Client: What is the target, and where does the binder sit?

Consultant: It is aminopeptidase N from the ant Camponotus floridanus, possibly just one domain. Our nanobody sits against several strands and neighboring loops. All structures and outcomes here are predictions, with no binding measurements behind them.

Client: Here is the target: MQSVLDVSIQSIYNLEDKIINWTQLNHYPVINIKRTYNTNWLNVSIENSTNMWIFVNITTQSHSNLNKTLPKVWLLPHKPYQLQTIDFIDKNDWVLANIQSGCYRVNYDAENWSRLSKYLNFNAFDNIHVLDRAKIIDDTFHFLMTGRLNSTVFLDISHYLCRDADYIAWYPMFKNLEYMSNFFVFPESALIKV

And the starting nanobody: QVQLVESGGGLVQAGGSLRLSCAASGSISGMATVGWYRQAPGKQREVVATSDQQGFARYADSVKGRFTISRDNDKNTVDLQMNNLKPEDTADYYCRAVRQKSEDEVDNYWGQGTQVTVSS

Folding the sequences together gives this model.
Amino acid sequence: MQSVLDVSIQSIYNLEDKIINWTQLNHYPVINIKRTYNTNWLNVSIENSTNMWIFVNITTQSHSNLNKTLPKVWLLPHKPYQLQTIDFIDKNDWVLANIQSGCYRVNYDAENWSRLSKYLNFNAFDNIHVLDRAKIIDDTFHFLMTGRLNSTVFLDISHYLCRDADYIAWYPMFKNLEYMSNFFVFPESALIKV
Amino acid sequence: QVQLVESGGGLVQAGGSLRLSCAASGSISGMATVGWYRQAPGKQREVVATSDQQGFARYADSVKGRFTISRDNDKNTVDLQMNNLKPEDTADYYCRAVRQKSEDEVDNYWGQGTQVTVSS
């Protein structure tokens, strides 16, 4: 349970930081992780050019429970893609580029988003680290707002938050709603202050 | 185009050893992965061992500790040392190599297979 003061302070502080950072961070890399289910290939690629090496650390549903990982993925300026053959992954697993991978956004194929959504809503969601859950919410909202994700996918995934009491997992949703509120001026919303 | 030719299969008693070799007609140093797969009669093909582009080996749980994959990029060979063989290791063994030429262009190469039979 969050105090009203605690939420208010973090929201104000983070909104100012967010506005400043969005002018600089709205152009940071989007990593695509696209799985081909009949061949068990995982294609990891970057949409935007960068002059930096990009590290991607991928975990899976079964490997997150067994402490096993896929090989490390590095994307290079001259080779901004890398194929992983994932023959050891259960065909029904989801995959996830965890927060340890770095400061970039991650998009998946539609089936993997569906698997993550089902897992968060109907399974032991806390097997996914709280920062990774928060990243999922933040990334899917960004992709919704930039037209890269169907709204039903975002809504289905974010519905799991009804089960999650952790403020860190909720934080991206609060930030995004405050951003939307300040962007749209509503007389009625100005009357409700806490 | 790369051709893969397996050799070293045969009949062996349980507890014995075999070494499978896969010779590639071209360079394997740029392959995203190379590996060995097997298919027992009436079963689906399953992964046995792989070596990724960085040379890290991974093994199916059923063979871990008994099998060792080795990749020689200079000789363009992928070998599988199989120790302490069991009757359930009986299968056709296939060499595989996967090359990613571009983001959207992936070549997948399979060998013709070599039979391994482990008698009890």

Numbering runs sequentially along each chain, and all changes are in the binder. In CDR2, Thr50 rests against target Phe88. Does threonine 50 to serine compromise binding?

Consultant: No, it is predicted to match the start, which remains the running best. Serine still meets Phe88, and binder Arg58 picks up target Thr69 and Leu70. Threonine's methyl group seems dispensable.

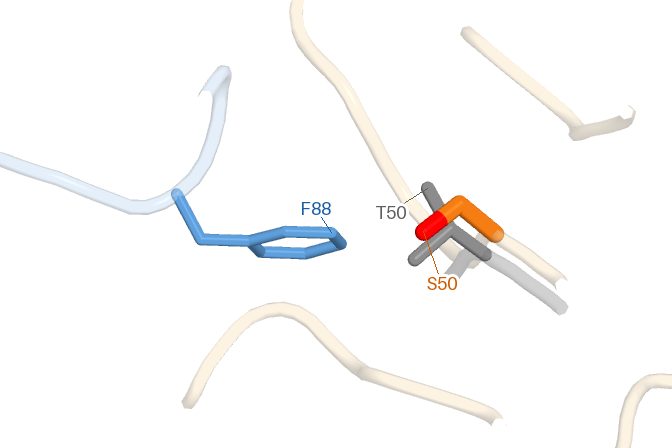
Threonine 50 to serine beside target Phe88, with the old side chain gray, the new one orange and target residues blue. Only one of the repeated predictions is pictured each time, with dashes for its possible hydrogen bonds; the discussion ignores those that don't recur across predictions.

Client: Imagine threonine 33 to leucine, tyrosine 59 to leucine and glutamate 103 to proline together. On the target, Thr33 contacts Thr85, Tyr59 grazes Phe88, and Glu103 touches Tyr81 and hydrogen-bonds to Asn43 and Ser45. How would affinity compare?

Consultant: Predicted affinity is lower. Leu33 adds target Trp41, but Pro103 loses Ser45. Proline's side chain cannot hydrogen-bond, which may matter, though no single change can be blamed.

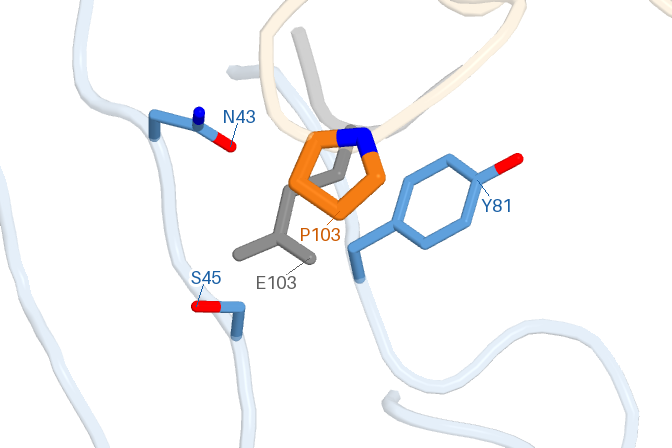
Glutamate 103 to proline, with target Asn43, Ser45 and Tyr81.

Client: Gln53, in CDR2, only brushes target Lys79 and Gln82. Would glutamine 53 to tyrosine be worth keeping?

Consultant: Yes, modelled binding improves, making this the running best. Tyr53 lies against Gln82 and hydrogen-bonds to the target backbone at Trp74, while binder Gln54 gains a bond to that backbone at Lys72. The ring probably supplies packing surface while holding its hydroxyl within bonding reach.

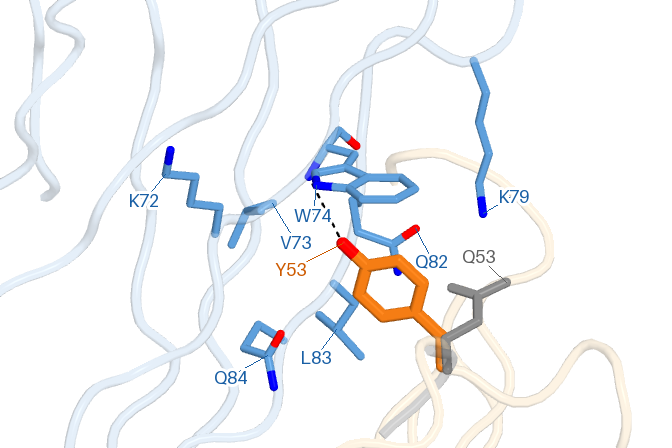
Glutamine 53 to tyrosine, with target Lys72, Trp74, Lys79 and Gln82.

Client: Val106, in CDR3, sits against target Trp41 and Leu83. Is valine 106 to isoleucine an upgrade?

Consultant: Yes, a predicted upgrade, and it carries forward. Isoleucine keeps both partners, so its extra carbon probably fills this hydrophobic patch more snugly.

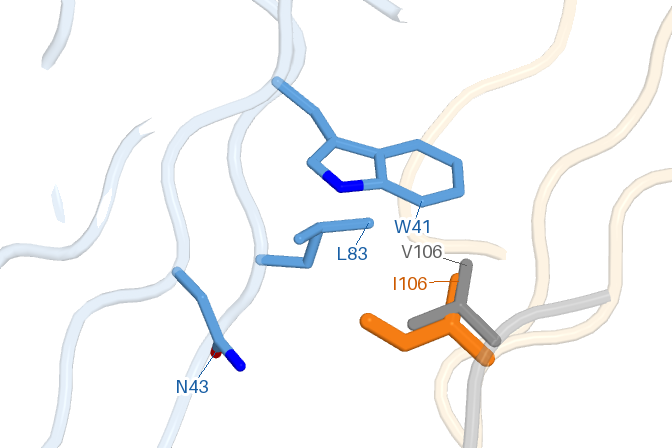
Valine 106 to isoleucine, with target Trp41, Asn43 and Leu83.

Client: Lys101, also in CDR3, grazes target Tyr81. Is lysine 101 to leucine deleterious?

Consultant: Yes, severely so in the prediction. Leucine still grazes Tyr81, but binder Asp52 loses its hydrogen bond to target Gln84, and binder Gln100 leaves target Gln82. The effect may be indirect, since local contacts don't explain its size.

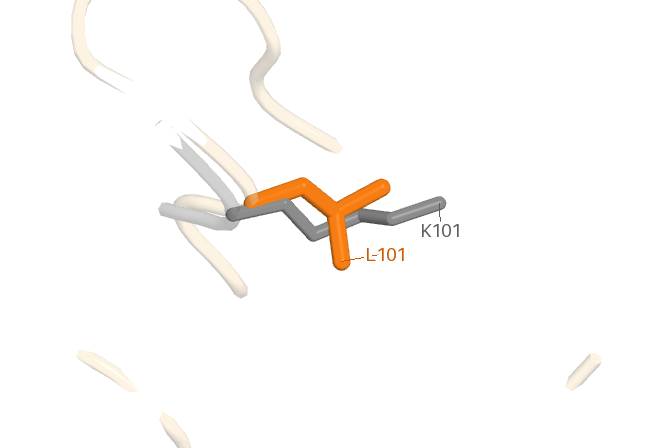
Lysine 101 to leucine, with no target residue near enough to draw.

Client: Next door, Ser102 also skims target Tyr81. Would a candidate with serine 102 to glycine bind less well?

Consultant: Yes, it is expected to bind less well, despite unchanged contacts. Glycine might loosen the loop, but that is conjecture.

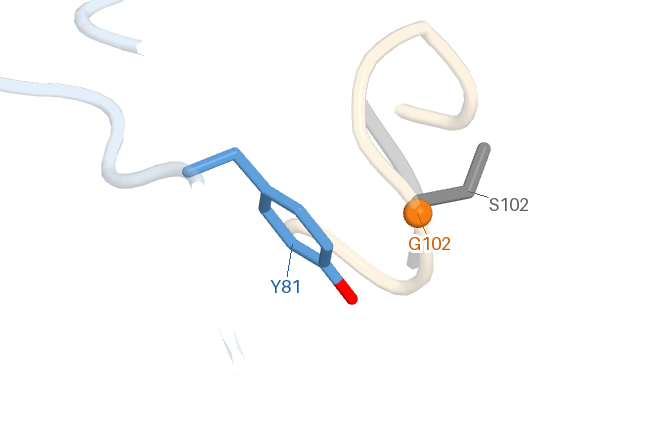
Serine 102 to glycine, with target Tyr81.

Client: Take glutamine 54 to isoleucine, arginine 58 to methionine and lysine 101 to tyrosine. Gln54 and Arg58 bond to the target backbone at Lys72 and Leu70 respectively. Arg58 also meets target Phe88, and Lys101 grazes Tyr81. Does this set compromise binding?

Consultant: No, it is computed to match the running best, which stays. Both bonds go, but Ile54 meets target Trp74, Met58 meets target Thr69, Pro71 and Phe88, and Tyr101's backbone bonds to Tyr81. Gains plausibly offset losses.

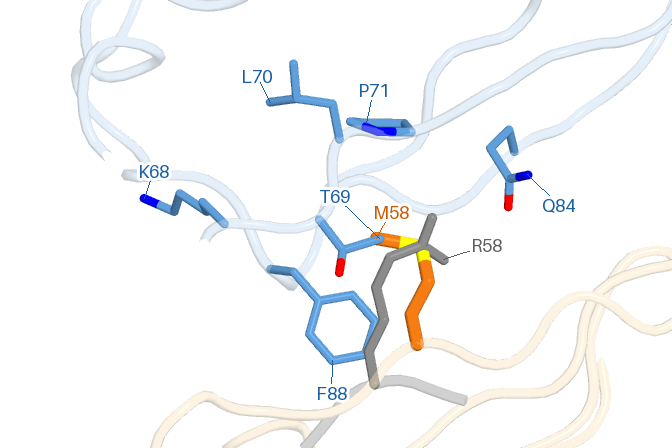
Arginine 58 to methionine, with target Thr69, Leu70, Pro71 and Phe88.

Client: Imagine only arginine 58 to leucine, replacing that CDR2 partner of target Leu70 and Phe88. How would affinity compare?

Consultant: It is predicted to be lower. Leucine touches target Pro71 and Phe88 but cannot make arginine's hydrogen bond. Methionine loses that too, but its longer reach or its companion changes may compensate.

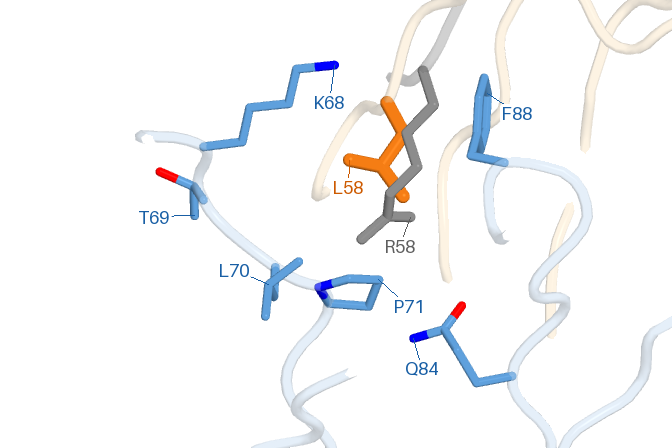
Arginine 58 to leucine, with target Leu70, Pro71 and Phe88.

Client: Tyr53 engages target Gln82 and the Trp74 backbone. Would tyrosine 53 to leucine be worth adopting?

Consultant: No, modelled binding declines. Like the original glutamine, leucine merely brushes target Lys79 and Gln82, and binder Asp52 and Gln54 lose their hydrogen bonds to the target. Hydrophobicity alone apparently cannot replace tyrosine.

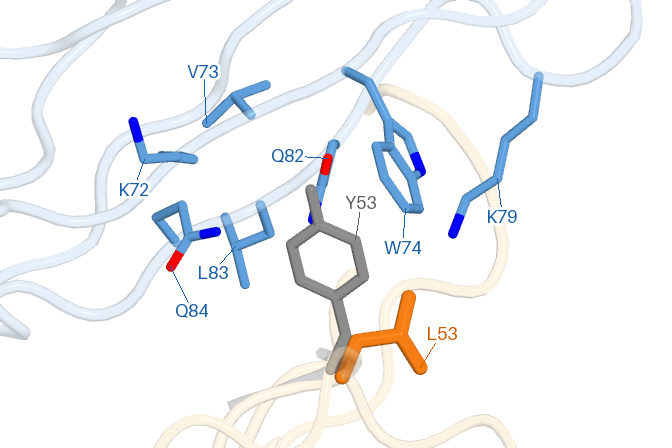
Tyrosine 53 to leucine, with target Trp74, Lys79 and Gln82.

Client: Consider tyrosine 53 to glutamate, arginine 58 to glutamate and isoleucine 106 to leucine. Their current target partners are Trp74 and Gln82, Leu70 and Phe88, and Trp41 and Leu83. Is that an upgrade?

Consultant: No, it is a large predicted downgrade. This candidate cannot be placed reliably on the target, so its contacts are unknown. Putting negative charges at packing positions may be costly, but the changes cannot be separated.

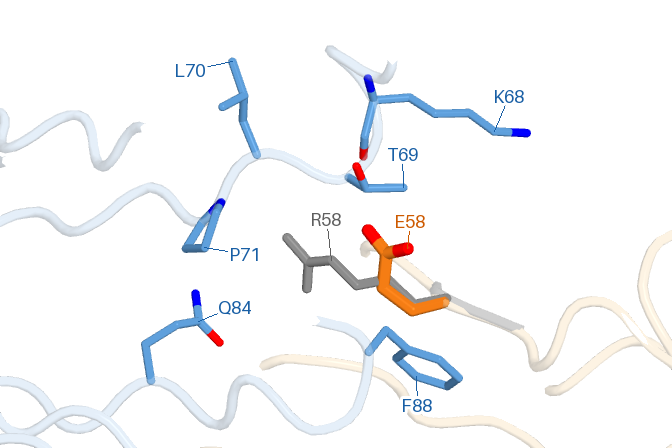
Arginine 58 to glutamate, overlaid on the earlier design's pose, with target Leu70, Pro71 and Phe88.

Client: Ala32, in CDR1, leans on target Leu83. Is alanine 32 to glycine deleterious?

Consultant: Yes, it is predicted to be. Glycine makes no lasting target contact, suggesting that even a methyl group provides useful packing here.

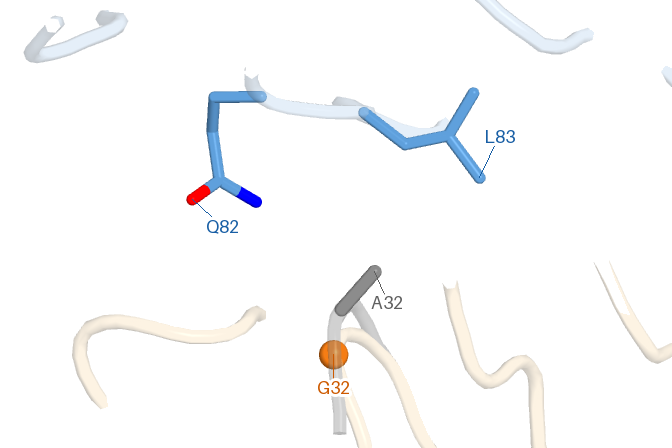
Alanine 32 to glycine, with target Gln82 and Leu83.

Client: Arg96, in CDR3, forms a salt bridge with target Asp87. Would a candidate with arginine 96 to lysine bind less well?

Consultant: Yes, weaker binding is expected. The bridge disappears, and lysine only skims target Trp41. Charge alone seems insufficient without arginine's longer reach and broad hydrogen-bonding tip.

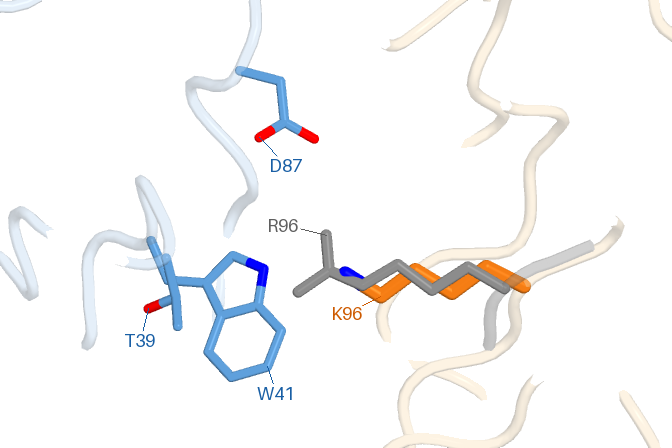
Arginine 96 to lysine, with target Thr39, Trp41 and Asp87.

Client: Back to Ser102, which hardly reaches target Tyr81. Does serine 102 to threonine compromise binding?

Consultant: No, predicted binding is about the same, so serine stays. Threonine makes the same marginal contact, and its extra methyl probably has little to do.

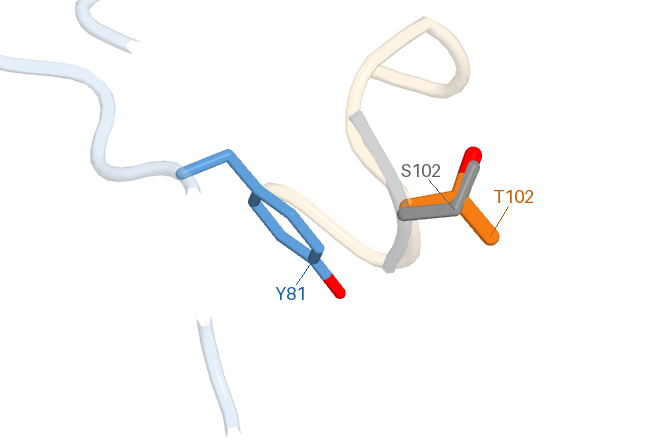
Serine 102 to threonine, with target Tyr81.

Client: Imagine isoleucine 106 to phenylalanine, at the contact with target Trp41 and Leu83. How would affinity compare?

Consultant: Computed affinity is far lower. Phenylalanine keeps Leu83 but loses Trp41, and binder Tyr37 loses its packing against target Asp87. The ring is probably too bulky for this spot.

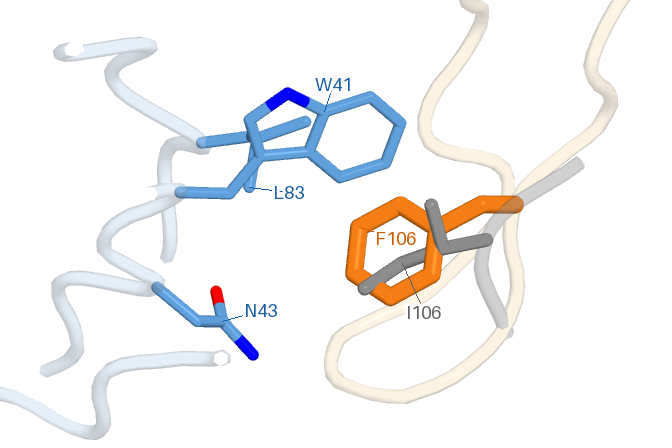
Isoleucine 106 to phenylalanine, with target Trp41, Asn43 and Leu83.

Client: Take tyrosine 59 to alanine, serine 102 to glycine and asparagine 108 to aspartate. Tyr59 and Ser102 graze target Phe88 and Tyr81, while Asn108 has no stable contact in the running best. Would these be worth keeping?

Consultant: Yes, predicted binding improves, and all three carry forward. Ala59 and Gly102 remain peripheral, while Asp108 rests against target Trp41 and hydrogen-bonds to it. Binder Arg96 gains a bond to the target backbone at Thr39, though binder Val98 leaves Trp41. Aspartate suits tryptophan's ring NH, and the glycine alone is unfavorable, but no candidate isolates aspartate's contribution.

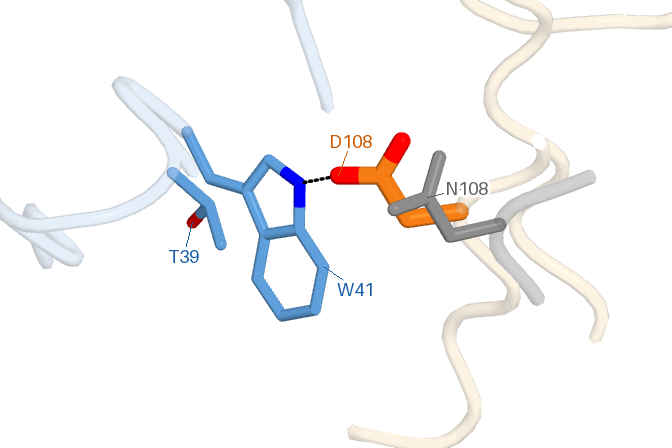
Asparagine 108 to aspartate, with target Thr39 and Trp41.

Client: Asp104, in CDR3, lightly touches target Asn43. Is aspartate 104 to arginine deleterious?

Consultant: Yes, according to the prediction. Arginine finds no steady partner, and binder Asp108 loses its bond to target Trp41, although binder Val98 regains contact there. Reversing the charge may shift the loop.

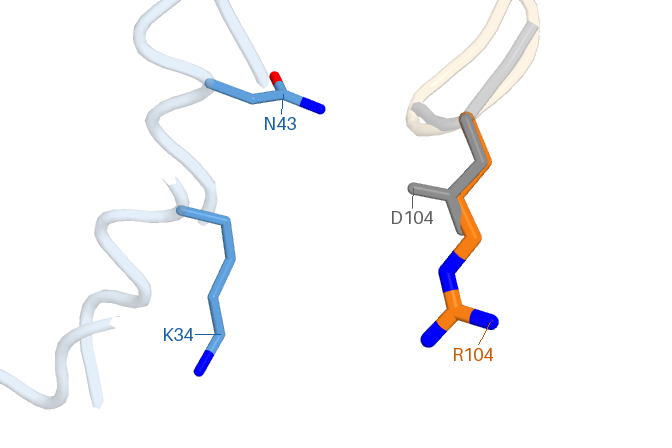
Aspartate 104 to arginine, with target Lys34 and Asn43.

Client: Which design is best overall?

Consultant: The one combining glutamine 53 to tyrosine, tyrosine 59 to alanine, serine 102 to glycine, valine 106 to isoleucine and asparagine 108 to aspartate. It is predicted to bind far better than the start, with a confidently modelled interface.

Its sequence is: QVQLVESGGGLVQAGGSLRLSCAASGSISGMATVGWYRQAPGKQREVVATSDYQGFARAADSVKGRFTISRDNDKNTVDLQMNNLKPEDTADYYCRAVRQKGEDEIDDYWGQGTQVTVSS

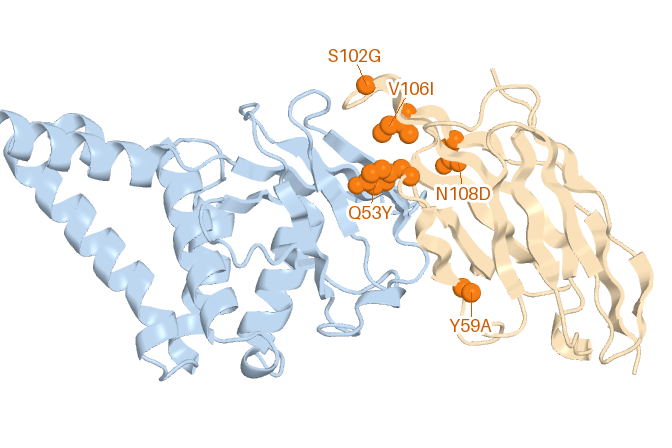
The final complex, with the target pale blue, the binder pale orange and side chains that differ from the start as orange spheres.

Client: So what does this target want from a binder?

Consultant: The predictions favor well-fitted packing supported by hydrogen bonds. Target Trp41 and Leu83 suit isoleucine at binder position 106, with Ala32's methyl against Leu83 and possibly aspartate at 108 for Trp41. They favor tyrosine at 53 and arginine at 58 in CDR2, and arginine at 96 for target Asp87. Binder Tyr37, Gln100 and Glu103 also supply hydrogen bonds, though none is changed alone.

They argue against leucine at 53, 58 or 101, phenylalanine at 106, lysine at 96, arginine at 104, and glycine at 32 or, by itself, at 102.